# Designing an antibody against Ycf34

The starting design is an antibody Fv whose light-chain CDR1 runs along a strand of the bacterial iron-sulfur protein Ycf34, while its heavy-chain CDR3 reaches a helix and further strands. All structures and effects described here are computed, and none is measured.

Target: MCICVDCRWVDRCQAYHAVERQHGVDHLSDVPDFEPRSPRIHVSVMDLPGGGAGIEWDVRACSSFTPDPGRWGRLRPGQAVPD

Starting design: VH: QVQLPESGPRLVKPSETLSLTCSVSGESINNALYQWTWIRQHPGKGLEWIGNIKYTGDAEYSPSLKTRLTISIDTSKNQFYLRLNSATAADTAVYYCARLWNPSGDPRFYYFVMDVWGQGTTVTVSS VL: DIVMTQSPLSLPVTPGEPASISCRSSQSYGEWQITGVADWYLQKPGQSPQLLIYLNRYRASGVPDRFSGSGSGTYFTLKISRVEAEDVGVYYCMQNVMLPYTFGQGTKVEIK

Modelled complex:
Amino acid sequence: MCICVDCRWVDRCQAYHAVERQHGVDHLSDVPDFEPRSPRIHVSVMDLPGGGAGIEWDVRACSSFTPDPGRWGRLRPGQAVPD
Amino acid sequence: QVQLPESGPRLVKPSETLSLTCSVSGESINNALYQWTWIRQHPGKGLEWIGNIKYTGDAEYSPSLKTRLTISIDTSKNQFYLRLNSATAADTAVYYCARLWNPSGDPRFYYFVMDVWGQGTTVTVSS
Amino acid sequence: DIVMTQSPLSLPVTPGEPASISCRSSQSYGEWQITGVADWYLQKPGQSPQLLIYLNRYRASGVPDRFSGSGSGTYFTLKISRVEAEDVGVYYCMQNVMLPYTFGQGTKVEIK
Repeated sequence: MCICVDCRWVDRCQAYHAVERQHGVDHLSDVPDFEPRSPRIHVSVMDLPGGGAGIEWDVRACSSFTPDPGRWGRLRPGQAVPD
Repeated sequence: QVQLPESGPRLVKPSETLSLTCSVSGESINNALYQWTWIRQHPGKGLEWIGNIKYTGDAEYSPSLKTRLTISIDTSKNQFYLRLNSATAADTAVYYCARLWNPSGDPRFYYFVMDVWGQGTTVTVSS
Repeated sequence: DIVMTQSPLSLPVTPGEPASISCRSSQSYGEWQITGVADWYLQKPGQSPQLLIYLNRYRASGVPDRFSGSGSGTYFTLKISRVEAEDVGVYYCMQNVMLPYTFGQGTKVEIK
């Protein structure tokens, strides 16, 4: 579970911008100008239903995390928050 | 069956543009499941990623080359291209094209590996 | 950029014996801590590179089961259970988690 969706920086964050790319989703910003301190990104490998192999990116911790619960959803009303 | 021959001039003069073509056979490059990439290998050295391109024309570039680099695609010819401006001797290398394959089969799991490679073409930048 | 560091860089082997190559990724992108995956490519003498192992542990099509891979955190390992003469060449690990994609320096495996 990526903590960035509840961070005040989510629409400016360079680490979340990389997560967006990995998930093939539109960026909240094309020019992220915030460089987070010490984000911890885990990339895990999983077997998929139907026989493929996938990876999942997850920001599990970040020294720059600044709580703003629901921020992603307020930026994209009516859209499901990315997992 | 899928083959990726590289072609273009083997000798390029300094300051001129290095231009290469990758001709894909055995499948269509108009395909959302694959991306297409250029890799080079300097004499006596390892491999260096240059950039990649989707069938849509969207490209990503190595930051070290970005200011001189264009990668383009022509789906009607089943080809993609490398153009590197202002060539120097440091651009002398074997250039490979390769197919980027997503093992998940799902673009929401963004991970690509080079599962098919061209044979490589040597480009020398020299006066 | 993430630096991939291979060890050893030269690996003389005797056919029939096991071989092991290690690869370590740096945590150099703005002090980001990225635990990840690696892929392995083999470039046989006079040939283009070929995909060998992807996502740490999956063998590419046609790759014999004497090749295996594993990885955890920033350390990745390729093992050959019993080396054959056809296994000579340069082995590269690669990361493609962060741009730019980067390769290790290569490990040259040759028959001694």

Numbering is sequential along each chain. Each variant builds on the current lead, initially this design.

## Heavy-chain Ser104Tyr, Phe109Leu and Tyr110Ser

Heavy-chain Ser104 hydrogen-bonds backbone to backbone with target Ala53, Phe109 rests against target Leu48 and Gly54, and Tyr110 against target Arg21 and Gln22. Does this variant gain or lose affinity?

Prediction: It loses affinity. Tyr104 trades the backbone bond for packing, Leu109 shifts to target His23, and Ser110 keeps its partners. No single mutation can be blamed.

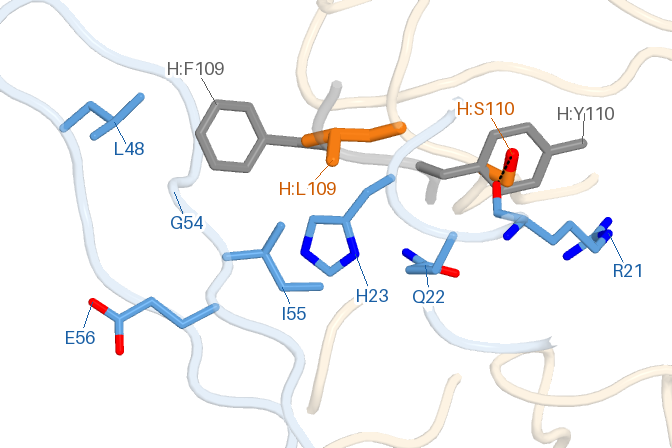
Heavy-chain Tyr110Ser and Phe109Leu (old side chains gray, new orange) with target Arg21, Gln22, His23 and Leu48 (blue). In every panel, a dashed line is a polar contact in that particular model; the text follows the consensus of the predictions, so the two can differ.

## Light-chain Trp32Val and Arg57Leu

Light-chain Trp32 nestles among target Gln14, Ala15, Pro36, Pro39 and Ile41, while Arg57 touches target Val45. What happens to affinity when both are replaced?

Prediction: Affinity falls, and no reliable pose emerges. Valine may be too small to fill the tryptophan's place, though neither mutation is isolated.

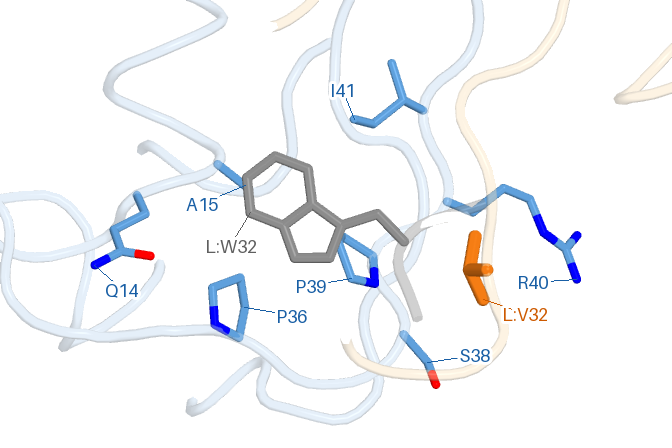
Light-chain Trp32Val with target Gln14, Ala15, Pro39 and Ile41.

## Heavy-chain Pro107Ser

This proline only grazes target Gln22, His23 and Gly24. How does serine look for binding?

Prediction: Unremarkable, with binding about unchanged. Serine grazes the same residues, suggesting that proline's rigidity matters little here.

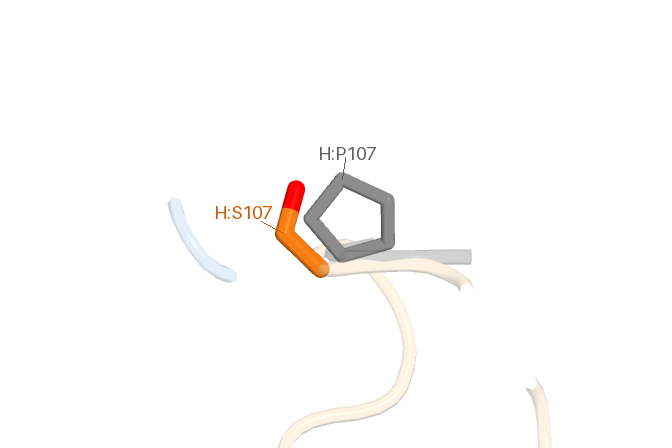
Heavy-chain Pro107Ser, with no target residue near enough to draw.

## Heavy-chain Tyr110Asn and light-chain Leu99Thr

Both original residues lean on target Arg21, and the tyrosine also engages target Gln22. How do these mutations change affinity?

Prediction: They probably leave it unchanged. Both positions release target Arg21, but Asn110 keeps the backbone bond to target Gln22, which may matter more than the ring.

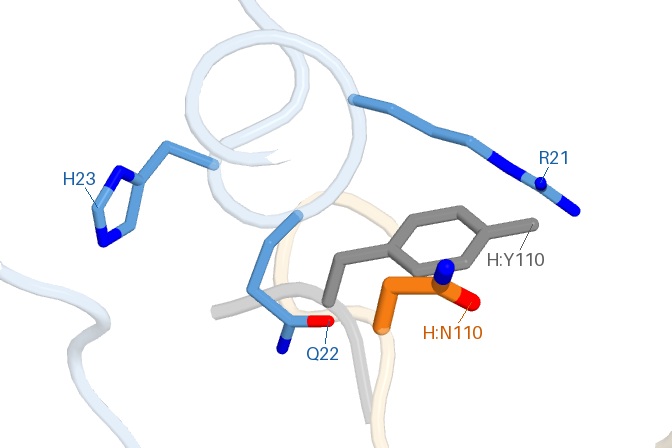
Heavy-chain Tyr110Asn with target Arg21, Gln22 and His23.

## Heavy-chain Arg108Glu

This arginine just brushes target Gln22 and His23. Does reversing its charge improve, impair or maintain binding?

Prediction: It likely impairs binding, and the pose becomes uncertain. Repulsion from acidic target residues is possible, but the arginine's faint contacts do not explain the loss.

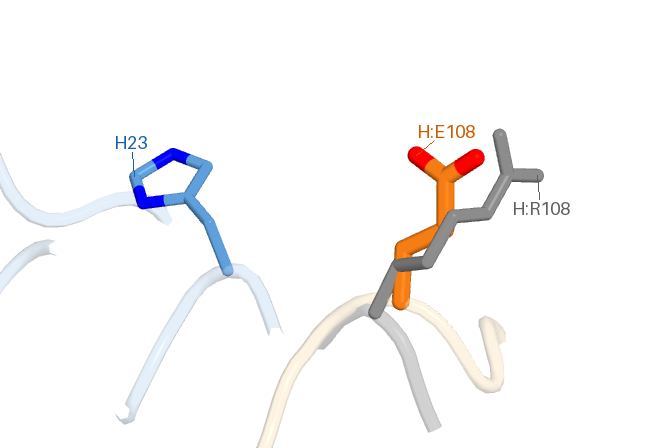
Heavy-chain Arg108Glu with target His23.

## Heavy-chain Ser104Thr and Asp106Ile, light-chain Glu31Arg

Heavy-chain Ser104 bonds to the backbone of target Ala53, Asp106 has no lasting contact, and light-chain Glu31 skims target Ser38. Would these mutations raise or lower binding?

Prediction: Raise it, most likely, making this variant the current lead. Arg31 forms a salt bridge with target Glu35, Thr104 rests on target Ala53, and Ile106 grazes target Leu48. Heavy-chain Arg108 also pairs with target Glu56. Better charge matching may help, but the credit cannot be divided.

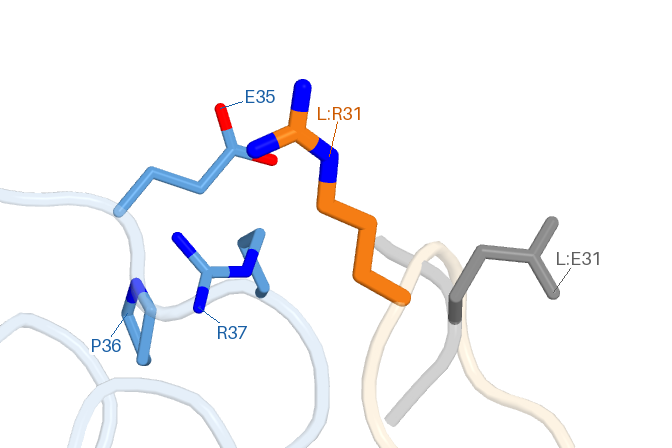
Light-chain Glu31Arg with target Glu35, Pro36 and Arg37.

## Heavy-chain Tyr110Arg

The tyrosine lies against target Arg21 and Gln22, sharing a backbone bond with the latter. Does an arginine variant gain or lose affinity?

Prediction: It loses a great deal, and cannot be placed confidently. A positive charge beside target Arg21 may be hard to accommodate in this design.

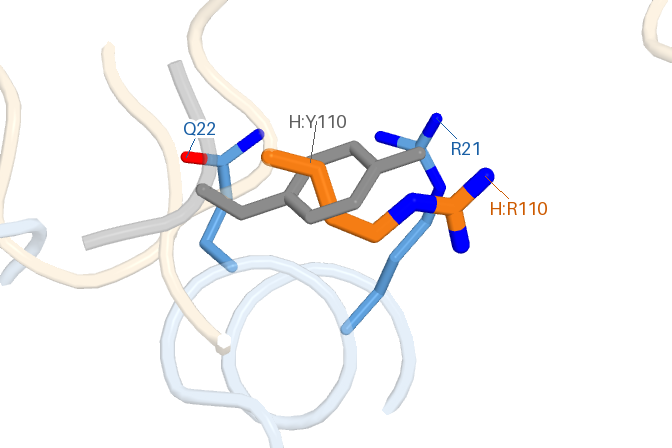
Heavy-chain Tyr110Arg, laid onto the earlier design's pose, with target Arg21 and Gln22.

## Heavy-chain Tyr110Arg and light-chain Gly36Val

The tyrosine still lies against target Arg21 and Gln22, while the glycine scarcely reaches target Val43. What happens to affinity when both change?

Prediction: Affinity rises, and this becomes the current lead. Arg110 holds both partners despite the like charge, and heavy-chain Gly105 and Arg108 gain bonds to the target backbone at Ala53 and Gly24. Gly36Val makes the difference from the previous variant, yet valine also hardly meets target Val43. It may act indirectly by restricting its loop's shape.

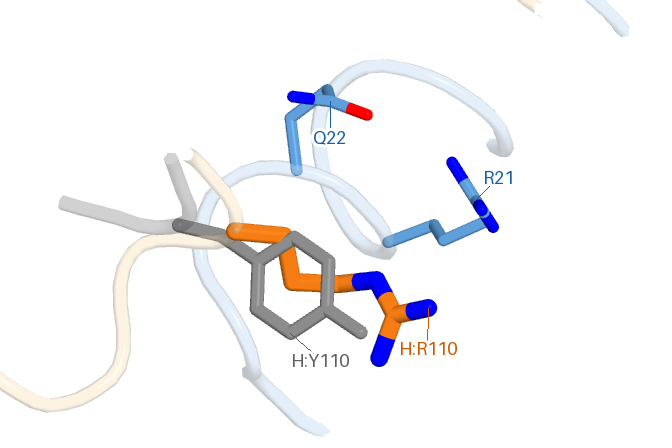
Heavy-chain Tyr110Arg with target Arg21 and Gln22.

## Heavy-chain Glu60Asp, light-chain Leu55His and Asn56Arg

Heavy-chain Glu60 forms a salt bridge with target Arg21. Light-chain Leu55 covers target Val45, which Asn56 only brushes. How does this trio look for binding?

Prediction: Very poor; binding deteriorates sharply. The shorter Asp60 loses the bridge, His55 contacts target Val45, Ala53 and Ile55, and Arg56 stays marginal. Polar histidine may suit that hydrophobic patch badly, though its effect is not isolated.

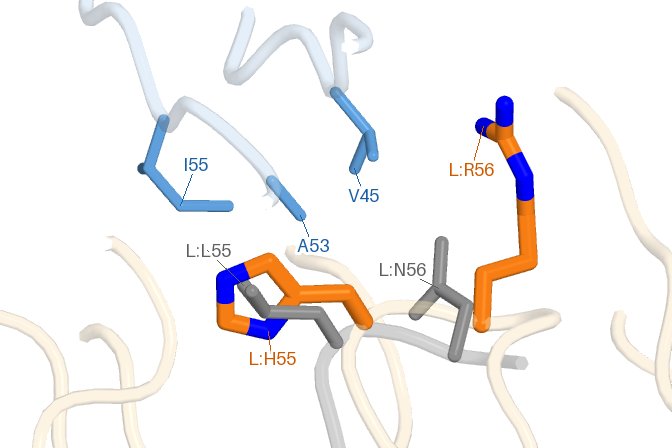
Light-chain Leu55His and Asn56Arg with target Val45, Ala53 and Ile55.

## Light-chain Asn56Arg

The asparagine sits at the fringe of target Val45. How does this mutation alone change affinity?

Prediction: It probably lowers it. Arginine gains no firm contact, while heavy-chain Gly105 and Arg108 lose their bonds to the target backbone. These shifts alone do not establish a cause.

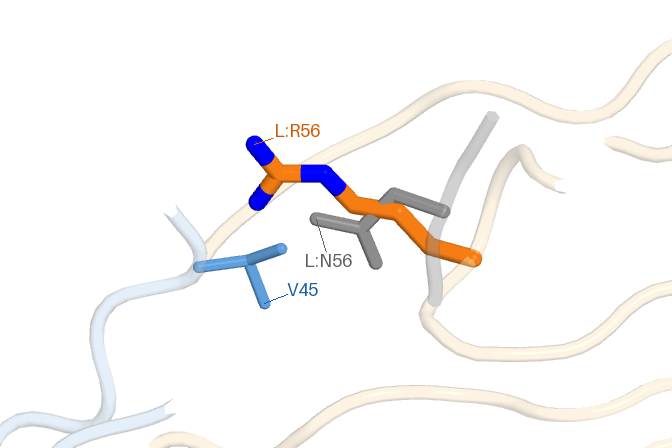
Light-chain Asn56Arg with target Val45.

## Heavy-chain Glu60Tyr

The glutamate pairs with target Arg21. Does tyrosine improve, impair or maintain binding?

Prediction: It likely maintains binding. Tyrosine finds no stable partner, so the salt bridge appears dispensable. The backbone bonds lost with light-chain Asn56Arg vanish here too, making them a weak explanation for that decline.

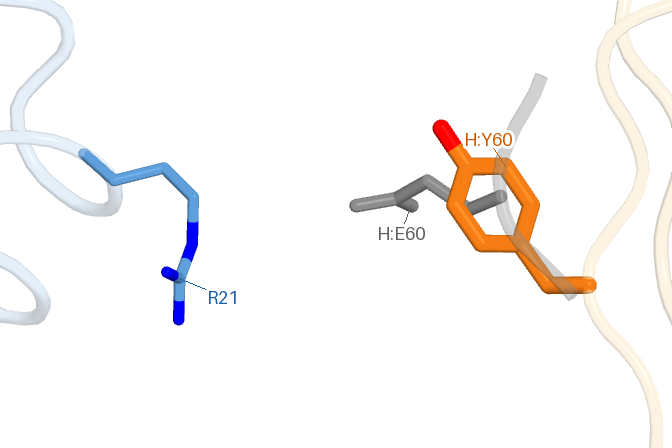
Heavy-chain Glu60Tyr with target Arg21.

## Heavy-chain Glu60Tyr and Phe109Asn, light-chain Trp32Leu

Heavy-chain Glu60 pairs with target Arg21, and Phe109 now touches target Gln22, His23, Ile55 and Trp57. Light-chain Trp32 fits between the target's helix and strand. Would replacing all three raise or lower binding?

Prediction: Lower it greatly, most likely, with no dependable pose. Since Glu60Tyr alone is tolerated, lost packing at one or both aromatic positions is the likelier cause.

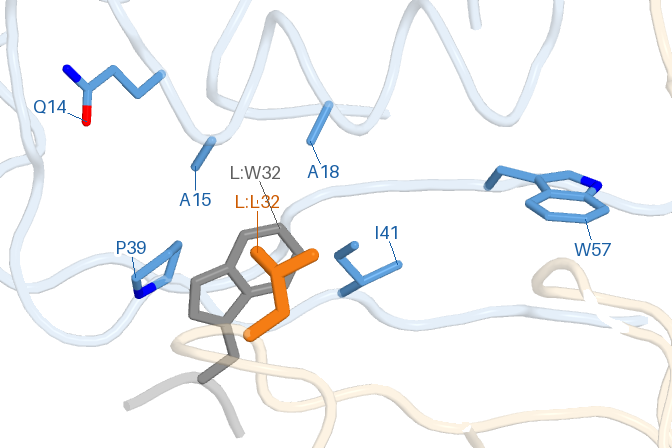
Light-chain Trp32Leu with target Gln14, Ala15, Ala18, Pro39 and Ile41.

## Heavy-chain Phe109Val

The phenylalanine spans target Gln22, His23, Ile55 and Trp57. Does a valine variant gain or lose affinity?

Prediction: It gains affinity and becomes the current lead. Valine keeps all those partners except Gln22, and light-chain Val37 and Leu55 now reach target Ile55. A smaller hydrophobic side chain may let both chains settle closer.

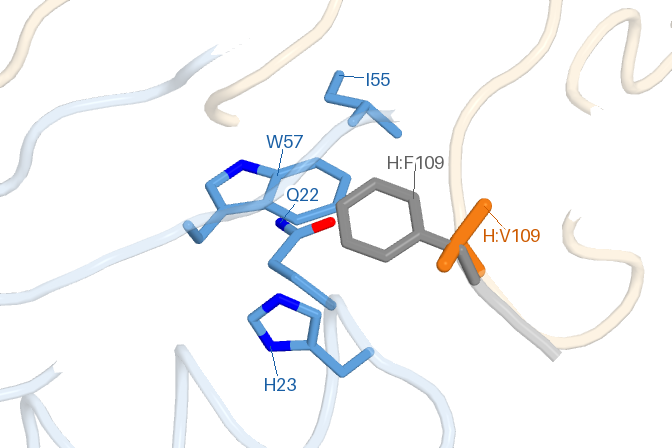
Heavy-chain Phe109Val with target Gln22, His23, Ile55 and Trp57.

## Heavy-chain Leu100Gly and light-chain Gln33Glu

The leucine has no persistent target contact. The glutamine lies along target Arg40, with backbone bonds to target Pro39 and Ile41. What happens to affinity?

Prediction: Affinity falls, although Glu33 adds a salt bridge to target Arg40. Heavy-chain CDR3 loses contacts, perhaps because glycine loosens it, but neither mutation is tested alone.

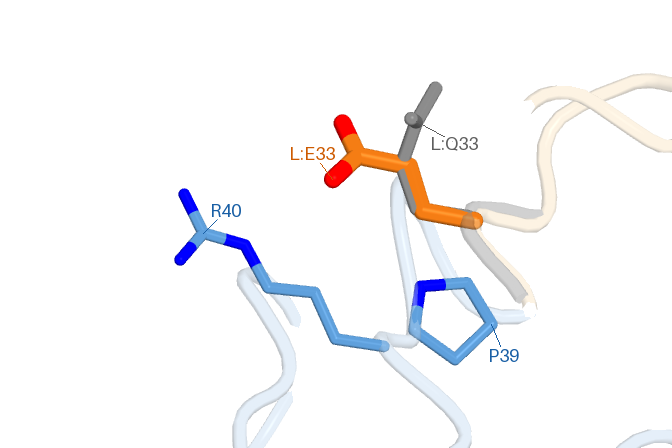
Light-chain Gln33Glu with target Pro39 and Arg40.

## Heavy-chain Thr104Asn

The threonine now only skims target Ala53 and Ile55. How does asparagine look for binding?

Prediction: Very poor; binding drops steeply. Asparagine presses against target Ile55 and bonds to its backbone, while light-chain Val37 loses that residue. It may disturb the shared packing, but the contacts do not explain so large a loss.

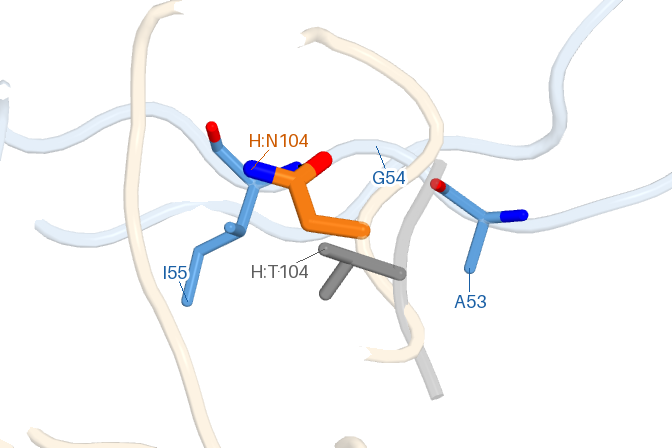
Heavy-chain Thr104Asn with target Ala53, Gly54 and Ile55.

## Heavy-chain Arg110Tyr and light-chain Arg31Asn

Heavy-chain Arg110 contacts target Arg21 and Gln22, and light-chain Arg31 pairs with target Glu35. How does replacing both change affinity?

Prediction: It probably changes little. Tyr110 contacts the same partners, while Asn31 swaps the salt bridge for bonds to the target backbone at Pro36 and Ser38. Gains and losses may cancel.

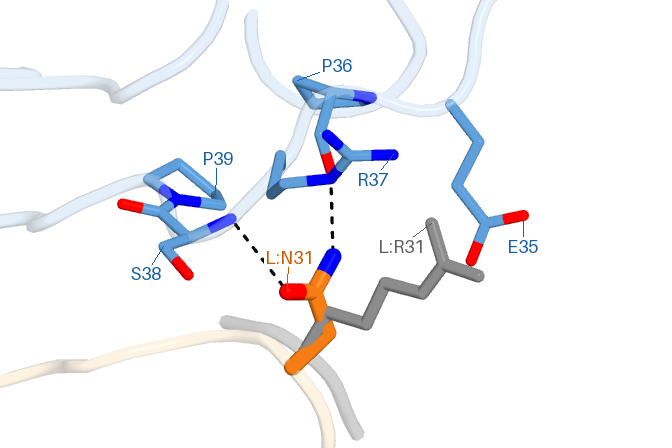
Light-chain Arg31Asn with target Glu35, Pro36, Arg37 and Ser38.

## Light-chain Ile34Val

The isoleucine rests against target Ile41. Does trimming it improve, impair or maintain binding?

Prediction: It likely maintains binding, and the current lead stands. Valine keeps the contact, so the extra carbon seems unnecessary.

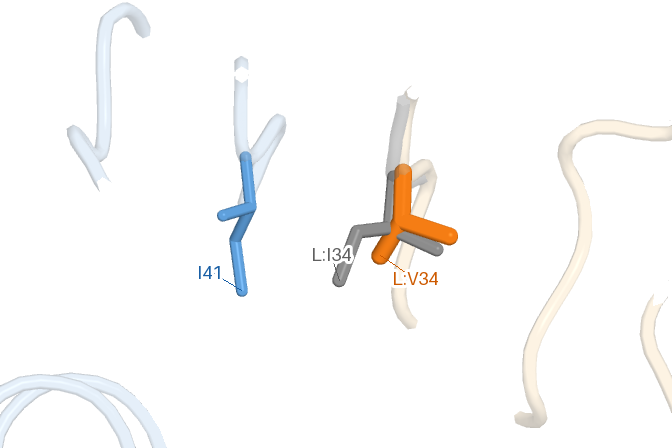
Light-chain Ile34Val with target Ile41.

## What Ycf34 wants from a binder

The best design carries heavy-chain Ser104Thr, Asp106Ile, Phe109Val and Tyr110Arg with light-chain Glu31Arg and Gly36Val. It has a confidently modelled interface and is predicted to bind far better than the start.

Final design: VH: QVQLPESGPRLVKPSETLSLTCSVSGESINNALYQWTWIRQHPGKGLEWIGNIKYTGDAEYSPSLKTRLTISIDTSKNQFYLRLNSATAADTAVYYCARLWNPTGIPRVRYFVMDVWGQGTTVTVSS VL: DIVMTQSPLSLPVTPGEPASISCRSSQSYGRWQITVVADWYLQKPGQSPQLLIYLNRYRASGVPDRFSGSGSGTYFTLKISRVEAEDVGVYYCMQNVMLPYTFGQGTKVEIK

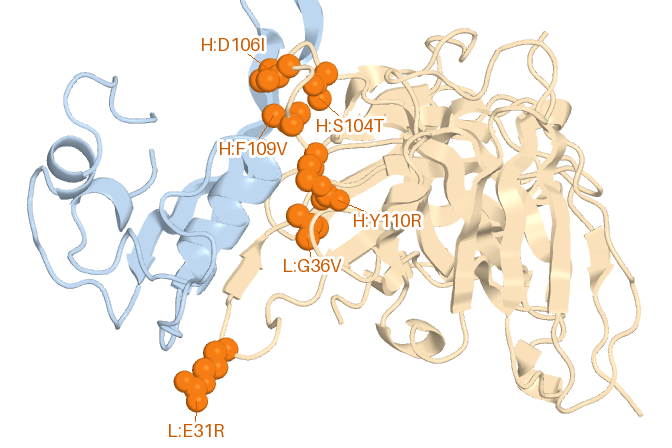
The final complex, with the target pale blue, the binder pale orange and mutated side chains as orange spheres.

The predictions favor a light-chain CDR1 that pairs its backbone, at Gln33 and Thr35, with the target strand around Ile41. They support keeping the large light-chain Trp32, although it is never mutated alone. Light-chain position 31 suits a polar or positive residue, and 34 accepts isoleucine or valine.

Around target Ile55, they favor compact hydrophobic packing from heavy-chain Val109 and light-chain Val37 and Leu55, with threonine rather than asparagine at heavy-chain 104. Heavy-chain 110 can hold target Gln22 with various side chains, but arginine is favored there only alongside light-chain Val36.

They argue against glutamate at heavy-chain 108 and arginine at light-chain 56, despite the slight contacts at those positions, and against judging a variant by its salt bridges alone.